Designing a minibinder against an HxlR family transcriptional regulator

The binder covers a surface of an HxlR family transcriptional regulator where helices bearing threonines and charged side chains lie beside valine-bearing strands and a proline-rich loop. All structures and binding outcomes here come from computation, not experiment.

Target sequence: MPMPHPSNGTKLDCPVHLVLSYIGSKWAILILQELFQGSRRTNEFLSALPGISTKTLTARLRELESYGLVKRTVFPEVPPRVEYSLTAKGREVQPIMAALNQVGQHWLTHSPGDSRSDAPGKRPTTLYGPRSRS

Starting binder, a helical protein of 89 residues: SGEEAEARRLVKEWIKAGNDPGVPDKDKDDGMAPMAVMLLEFPDVARELAPETISAVETAAKNASPELKEPIEKNEKNIKQIIKEALAQ

A model of the two together, with the target as the first chain:
């Protein structure tokens, strides 16, 4: 079903739900974050996002293209070079990326269980996936 | 579809490059991940071009310089697995 609004639910009229239907998967946000830094080749995603499989990357890029957030460009080299970049619609995600970065920086600086007073350098450095808090 | 036709063309162009001893191994290797993406997106292309693709990645791996042998062989194995899965449906 290509429609973002199921016939039986009022929660799917929520703007947050609509945006999450496009970008709410674990890897979609991280892929978009890479593209805010510039266009990317397939290998550059695989390197920047350790743990993502080629199969998962392919699926997420196809979804983002189908939503109109990402475009693929093929350059006629030998062999051809393929690059991905943000569309104008994709760049509209920028306020979300900024908010995620702001919250994440605050949490990294003020993490109560990982104070730097007695154990410097032990903080996690990976940024994979969203963190869930209750 | 037009996206499938473009994917077929891209895969065929890689096959030609993979079989060409005049193409540097680095360039062959750089093109293998995008080809893997095309084959994943379009299983009919993977099935249609299976013999030629397998032969070309094997040739590229066989002829690879020692510096690029390992990464090209990794891409070869990945592409062969993708084709195997497409043939099995």

At the start, binder helix 1 lays Leu10, Glu13, Trp14 and Ala17 over the patch formed by target Val74, Pro79 and Pro80. Binder helix 2 uses Ala33, Pro34, Val37, Met38, Leu40 and Glu41 to cover target Thr42, Thr54, Lys55, Thr58, Arg72 and Val82. Every mutation is made in the running best, initially this starting binder. Residues belong to the binder unless identified as the target's.

1. True or false: the p.Asp27Tyr variant and the running best bind about equally? False; predicted binding is far worse. Asp27, in helix 2, only grazes target Val78 and Pro79, yet with tyrosine the binder cannot be placed reliably. A bulky ring may fit poorly beside this target loop, but so light a contact explains little.

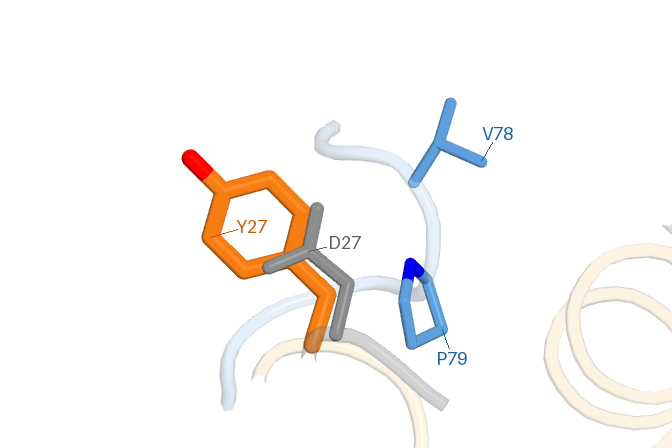
Close-up of p.Asp27Tyr, with the old side chain gray, the new one orange, and target Val78 and Pro79 blue. Each close-up shows one of several predicted models, with close polar atoms joined by dashes; the description keeps to bonds found in a majority of the models.

2. Do p.Val23Phe, p.Gly31Leu and p.Val37Asn together strengthen binding? No, predicted binding weakens greatly, and no dependable binding mode emerges. Val23, in a loop, and Gly31, in helix 2, originally brush the target loop around Pro79, while Val37 rests on target Thr58. Added bulk or lost nonpolar packing could be responsible, but the effects cannot be separated.

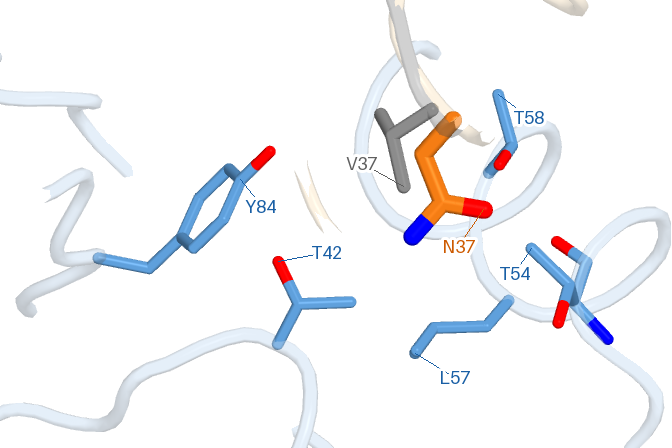
The p.Val37Asn mutation, overlaid on the earlier pose, with target Thr42, Thr54 and Thr58.

3. Is p.Glu41Trp good or bad for binding? Very bad, the prediction says. Glu41, in helix 2, lies against target Thr58 and forms a salt bridge with target Arg72, despite the nearby negative charge of target Glu65. Tryptophan leaves the binder's placement uncertain, plausibly because it removes the charge pairing and forces a large ring into a polar site.

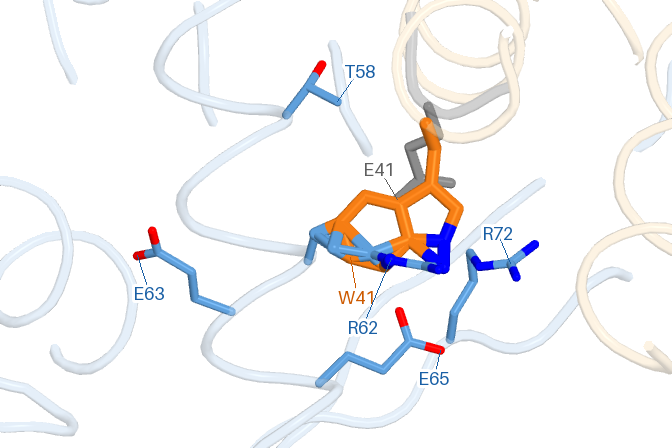
The p.Glu41Trp mutation with target Thr58, Arg62, Glu65 and Arg72.

4. A variant with p.Leu10Phe, p.Asp27Leu and p.Glu41His binds about as well as the running best: true or false? False; it is predicted to bind far worse, with no trustworthy arrangement on the target. The mutations replace Leu10 on target Val74 and Pro80, Asp27 beside the target loop, and the acid paired with target Arg72. Mostly neutral histidine is probably a poor substitute for that acid, though any of the three could contribute.

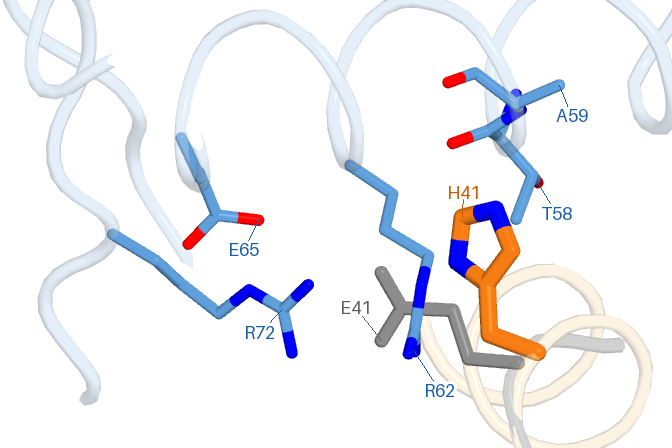
The p.Glu41His mutation, overlaid on the earlier pose, with target Thr58, Glu65 and Arg72.

5. Does p.Asp30Lys bring stronger binding than the running best? No, computed binding weakens. Asp30, in helix 2, lightly touches target Arg41 and Asn43. Lysine makes a backbone hydrogen bond to that asparagine but brings positive charge near the arginine. Repulsion probably outweighs both this bond and a new salt bridge between Glu41 and target Arg62.

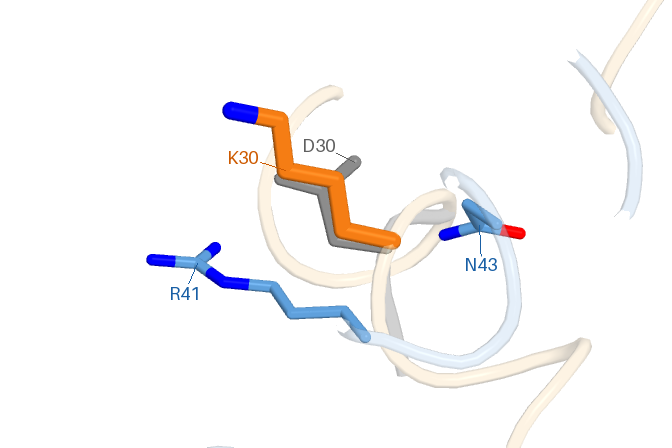
The p.Asp30Lys mutation with target Arg41 and Asn43.

6. Good or bad for binding: p.Val37Ile? Bad, as modelled. Valine in this helix 2 position sits against target Thr58, and isoleucine reaches target Thr42 as well. The contacts do not explain the decline, but they show that touching more of the target need not help.

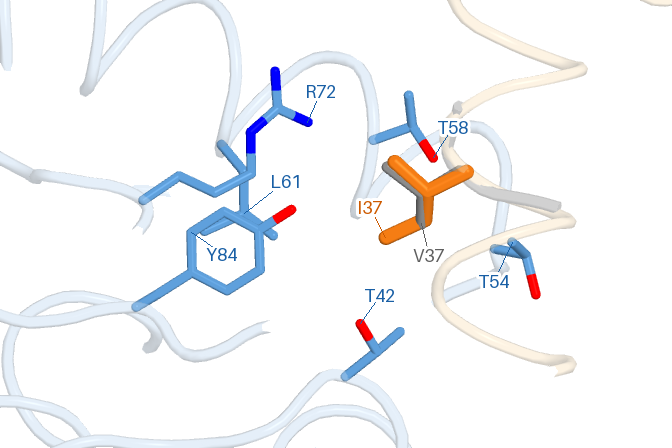
The p.Val37Ile mutation with target Thr42, Thr58 and Tyr84.

7. True or false: p.Met38Phe, p.Phe42Asp and p.Asn78His together leave binding about unchanged? False; expected binding is far worse, and the complex has no reliable geometry. Beforehand, Met38 in helix 2 leans on target Arg72, loop residue Phe42 has no steady target contact, and Asn78 in helix 4 skims target Thr54. Disturbed packing, at the interface or within the binder, is possible, but no single mutation can be blamed.

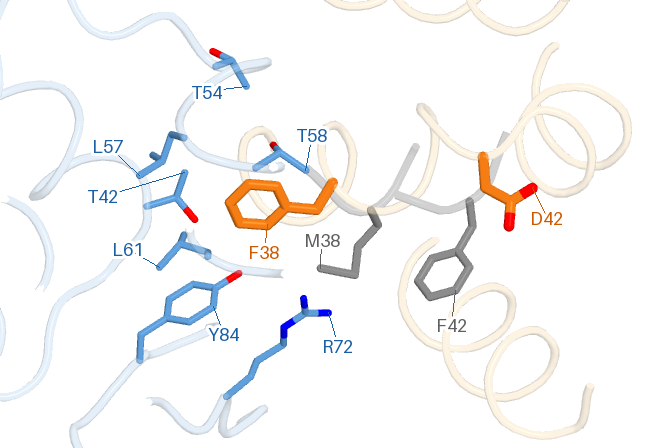
The p.Met38Phe and p.Phe42Asp mutations, overlaid on the earlier pose, with target Thr58, Leu61 and Arg72.

8. Does p.Asp27Glu make binding stronger? No, predicted binding weakens greatly. Glutamate keeps the charge, adds a methylene group and grazes target Val78 and Pro79 just as aspartate does, so the contacts leave the loss unexplained. Since tyrosine also fares badly here, aspartate's short side chain may support the local shape of helix 2.

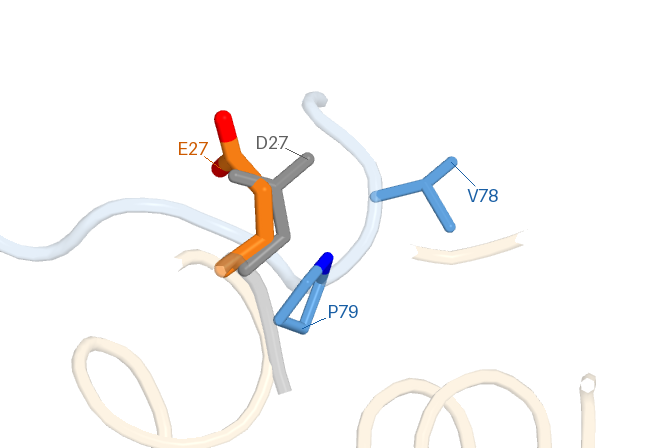
The p.Asp27Glu mutation with target Val78 and Pro79.

9. Is p.Glu6Met good or bad for binding? Neither; predicted binding stays about the same. Glu6, in helix 1, hardly reaches target Val74, whereas nonpolar methionine settles against it, and Glu41 gains a salt bridge to target Arg62. These additions bring no net benefit, so the starting binder remains the running best.

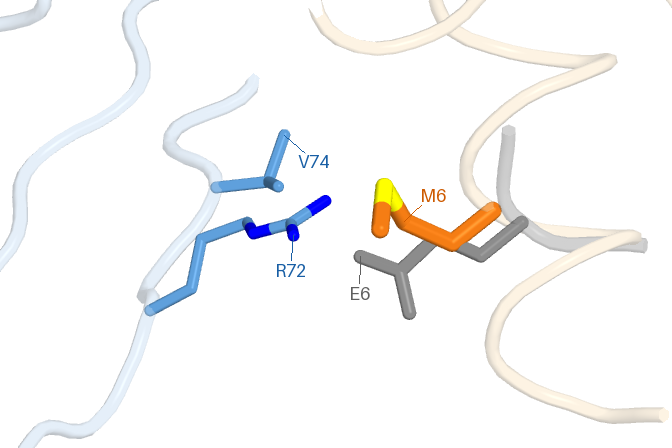
The p.Glu6Met mutation with target Arg72 and Val74.

10. The p.Met38Glu variant and the running best bind about equally: true or false? False; the variant is predicted to bind far worse. An acid near target Arg72 might seem attractive, but no convincing bound arrangement results. Methionine's flexible, nonpolar chain lies against that arginine, and a charged replacement may be too costly to shield from water.

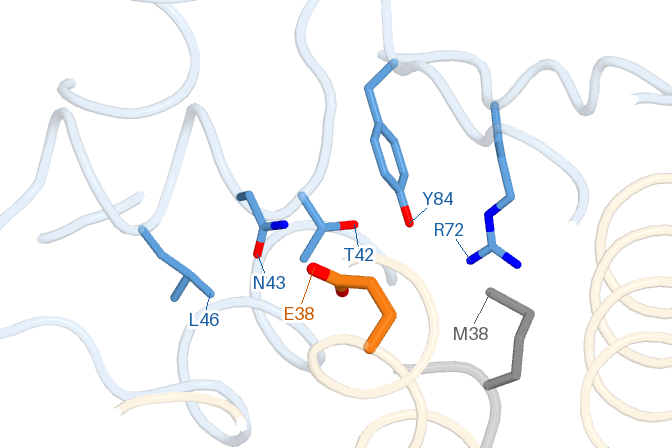
The p.Met38Glu mutation, overlaid on the earlier pose, with target Thr42, Arg72 and Tyr84.

11. Do p.Ala17Tyr, p.Glu41Asp and p.Phe42Glu bring stronger binding? No, modelled binding drops steeply, and the binder's position becomes uncertain. Tyrosine may crowd target Pro79, where Ala17 of helix 1 rests, and aspartate may be too short to keep the salt bridge to target Arg72. Phe42, which lacks a steady target contact, might support the fold. The trial cannot distinguish these possibilities.

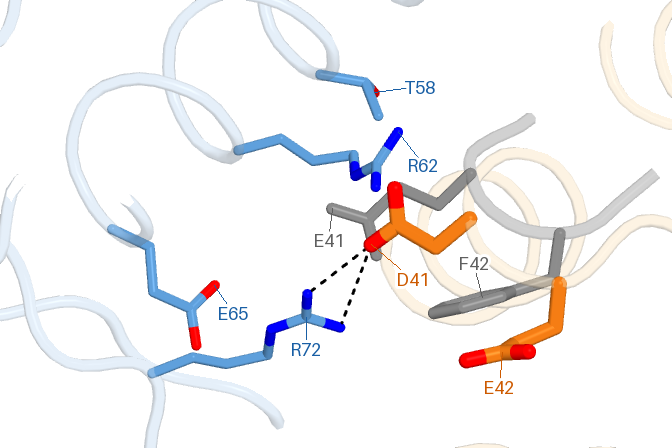
The p.Glu41Asp and p.Phe42Glu mutations with target Thr58, Arg62, Glu65 and Arg72.

12. Good or bad for binding: p.Pro34Leu with p.Ser55Ala and p.Asn75Gln? Good; predicted binding improves, and all three enter the running best. In helix 2, Pro34 contacts target Thr42 and Val82, while leucine keeps only the valine. Position 55, in helix 3, has no steady target contact either way, and Gln75, in helix 4, newly brushes target Asn43. Elsewhere, Glu3 gains a salt bridge to target Arg62 and Asp29 a backbone hydrogen bond to target Asn43, although Met38 leaves target Arg72 and Lys26 nears the like-charged target Arg41. Removing proline may let helix 2 settle differently, but no mutation is tested alone.

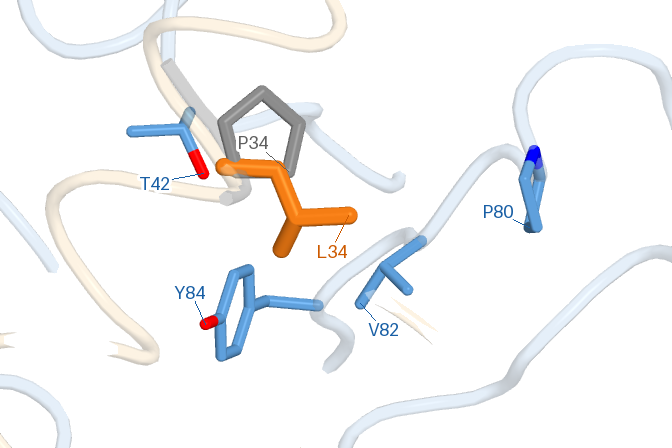
The p.Pro34Leu mutation with target Thr42, Pro80, Val82 and Tyr84.

13. True or false: the p.Asp29Leu variant binds about as well as the running best? False; it is expected to bind worse. Asp29, in helix 2, hydrogen-bonds to target Asn43 through both backbone and side chain, whereas leucine makes only glancing contact. The target's amide probably prefers a polar partner.

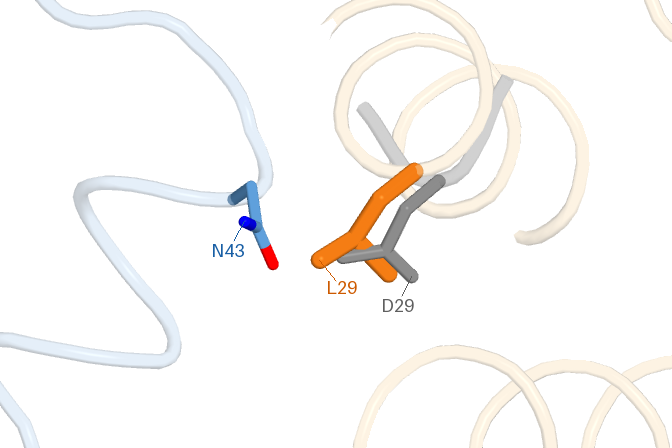
The p.Asp29Leu mutation with target Asn43.

14. Does p.Ala33Gly bring stronger binding? Yes, stronger binding is predicted, and the mutation is carried forward. Ala33, in helix 2, presses on target Thr42 and Asn43, while glycine only skims target Thr42 and Val82. Asp30 now meets target Arg81, and Leu34 reaches target Val74 and Pro80. Removing the methyl group may let the helix shift toward these residues, apparently outweighing the loss of Glu3's salt bridge and of hydrogen bonds from Asp30 and the Asp29 backbone to target Asn43.

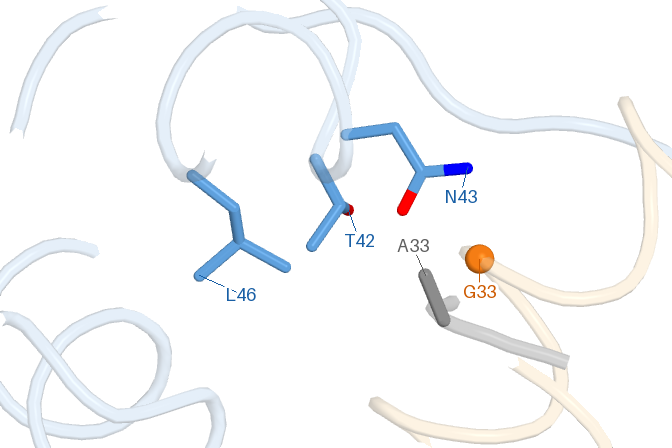
The p.Ala33Gly mutation with target Thr42, Asn43 and Leu46.

15. Is p.Leu34Asp good or bad for binding? Good, by prediction, and it joins the running best. Leucine lies against target Val74, Pro80, Arg81 and Val82. Aspartate keeps the contact with target Val82, hydrogen-bonds to its backbone and forms a salt bridge with target Arg41. Leu10 also gains contact with target Val74 and Val37 with target Thr42, while Asp29 recovers its backbone hydrogen bond and Asp30 leaves target Arg81. Satisfying polar groups here seems worth more than broad nonpolar contact.

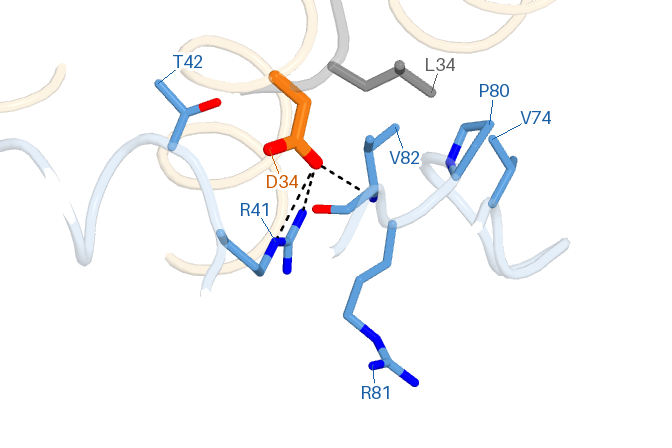
The p.Leu34Asp mutation with target Arg41, Val74, Pro80 and Val82.

16. The p.Asp34Asn variant and the running best bind about equally: true or false? True, as computed, so Asp34 stays. Asparagine still touches target Val82 but trades the salt bridge and backbone bond for a hydrogen bond to target Thr42. Trp14 gains packing with target Pro80 and Asp27 with target Pro79, while Asp30 loses its packing with target Arg41. Charge at position 34 appears dispensable when other contacts compensate.

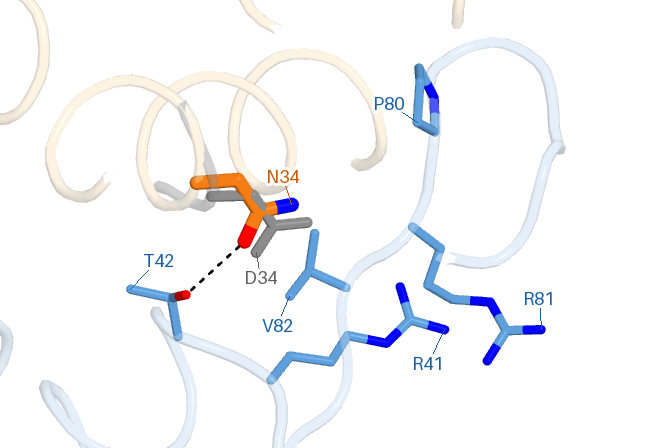
The p.Asp34Asn mutation with target Arg41, Thr42 and Val82.

17. Do p.Glu6Leu, p.Glu13Gln and p.Asp34Tyr strengthen binding? No; predicted binding roughly matches the running best, and none is kept. In helix 1, position 6 loses its faint touch on target Val74, while Gln13 rests on target Pro80 as glutamate does. Tyr34 gives up aspartate's polar contacts but lies against target Pro80 and Val82 and hydrogen-bonds to that proline's backbone. This may be an even exchange, although the accompanying mutations could mask a difference.

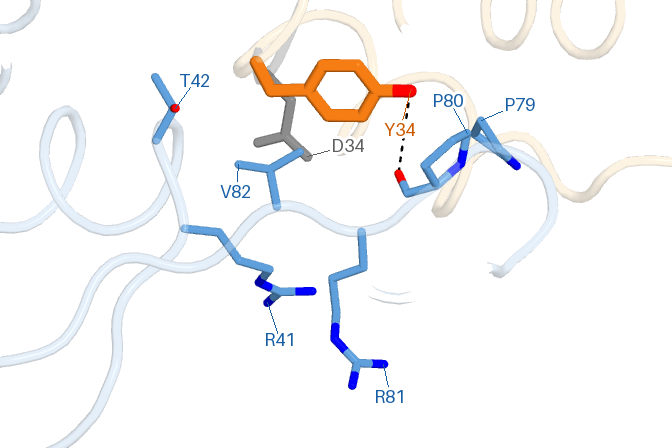
The p.Asp34Tyr mutation with target Arg41, Pro80 and Val82.

18. Good or bad for binding: p.Asn78Arg? Neither, as modelled, and the running best stands. Asn78, in helix 4, by now hydrogen-bonds to target Thr54. Arginine does the same and also lies against that threonine, a gain perhaps offset by the cost of ordering a long, flexible side chain.

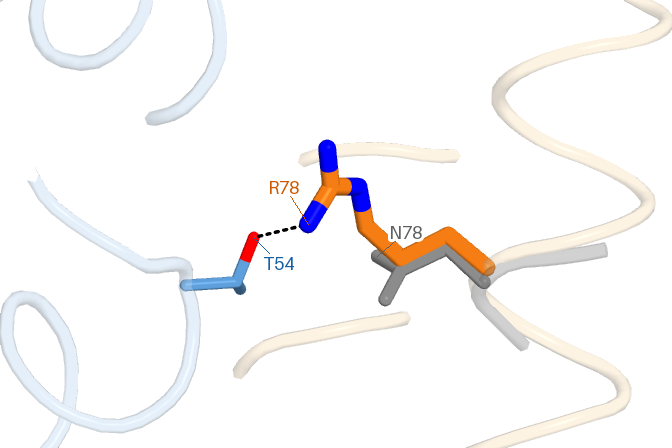
The p.Asn78Arg mutation with target Thr54.

The best design overall comes from trial 15 and is predicted to bind far better than the start, with a confidently modelled interface. Relative to the start, it carries p.Ala33Gly, p.Pro34Asp, p.Ser55Ala and p.Asn75Gln.

Final binder: SGEEAEARRLVKEWIKAGNDPGVPDKDKDDGMGDMAVMLLEFPDVARELAPETIAAVETAAKNASPELKEPIEKQEKNIKQIIKEALAQ

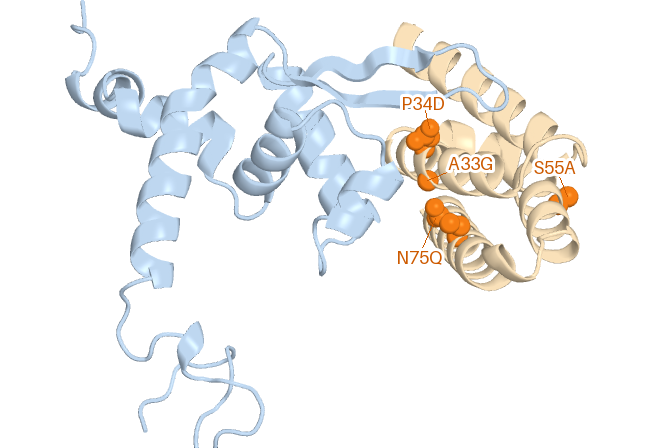
The whole final complex, with the target pale blue, the binder pale orange, and side chains that differ from the start as orange spheres.

Against this target, the predictions favor an interface carried by helices 1 and 2. In helix 1, Leu10, Glu13, Trp14 and Ala17 cover the nonpolar patch of target Val74, Pro79, Pro80 and Val82, although none is tested alone. Helix 4 adds hydrogen bonds from Gln75 to target Asn43 and from Asn78 to target Thr54.

Early in helix 2, the predictions favor aspartate at 27, a hydrogen-bonding partner for target Asn43 at 29, an acid near target Arg41 at 30, and glycine at 33. Position 34 does best with a side chain that both touches target Val82 and makes a hydrogen bond: aspartate, asparagine or possibly tyrosine. Farther along, they favor keeping Val37 on target Thr58, flexible Met38 against target Arg72, and Glu41 paired with that arginine. Leu40, never varied, covers target Thr54, Lys55 and Thr58.

The predictions argue against larger side chains at 27, 33 and 37, leucine at 29, positive charge at 30, an acid at 38 and a bulky ring at 41. Extra packing at positions 6 and 78 brings no predicted gain.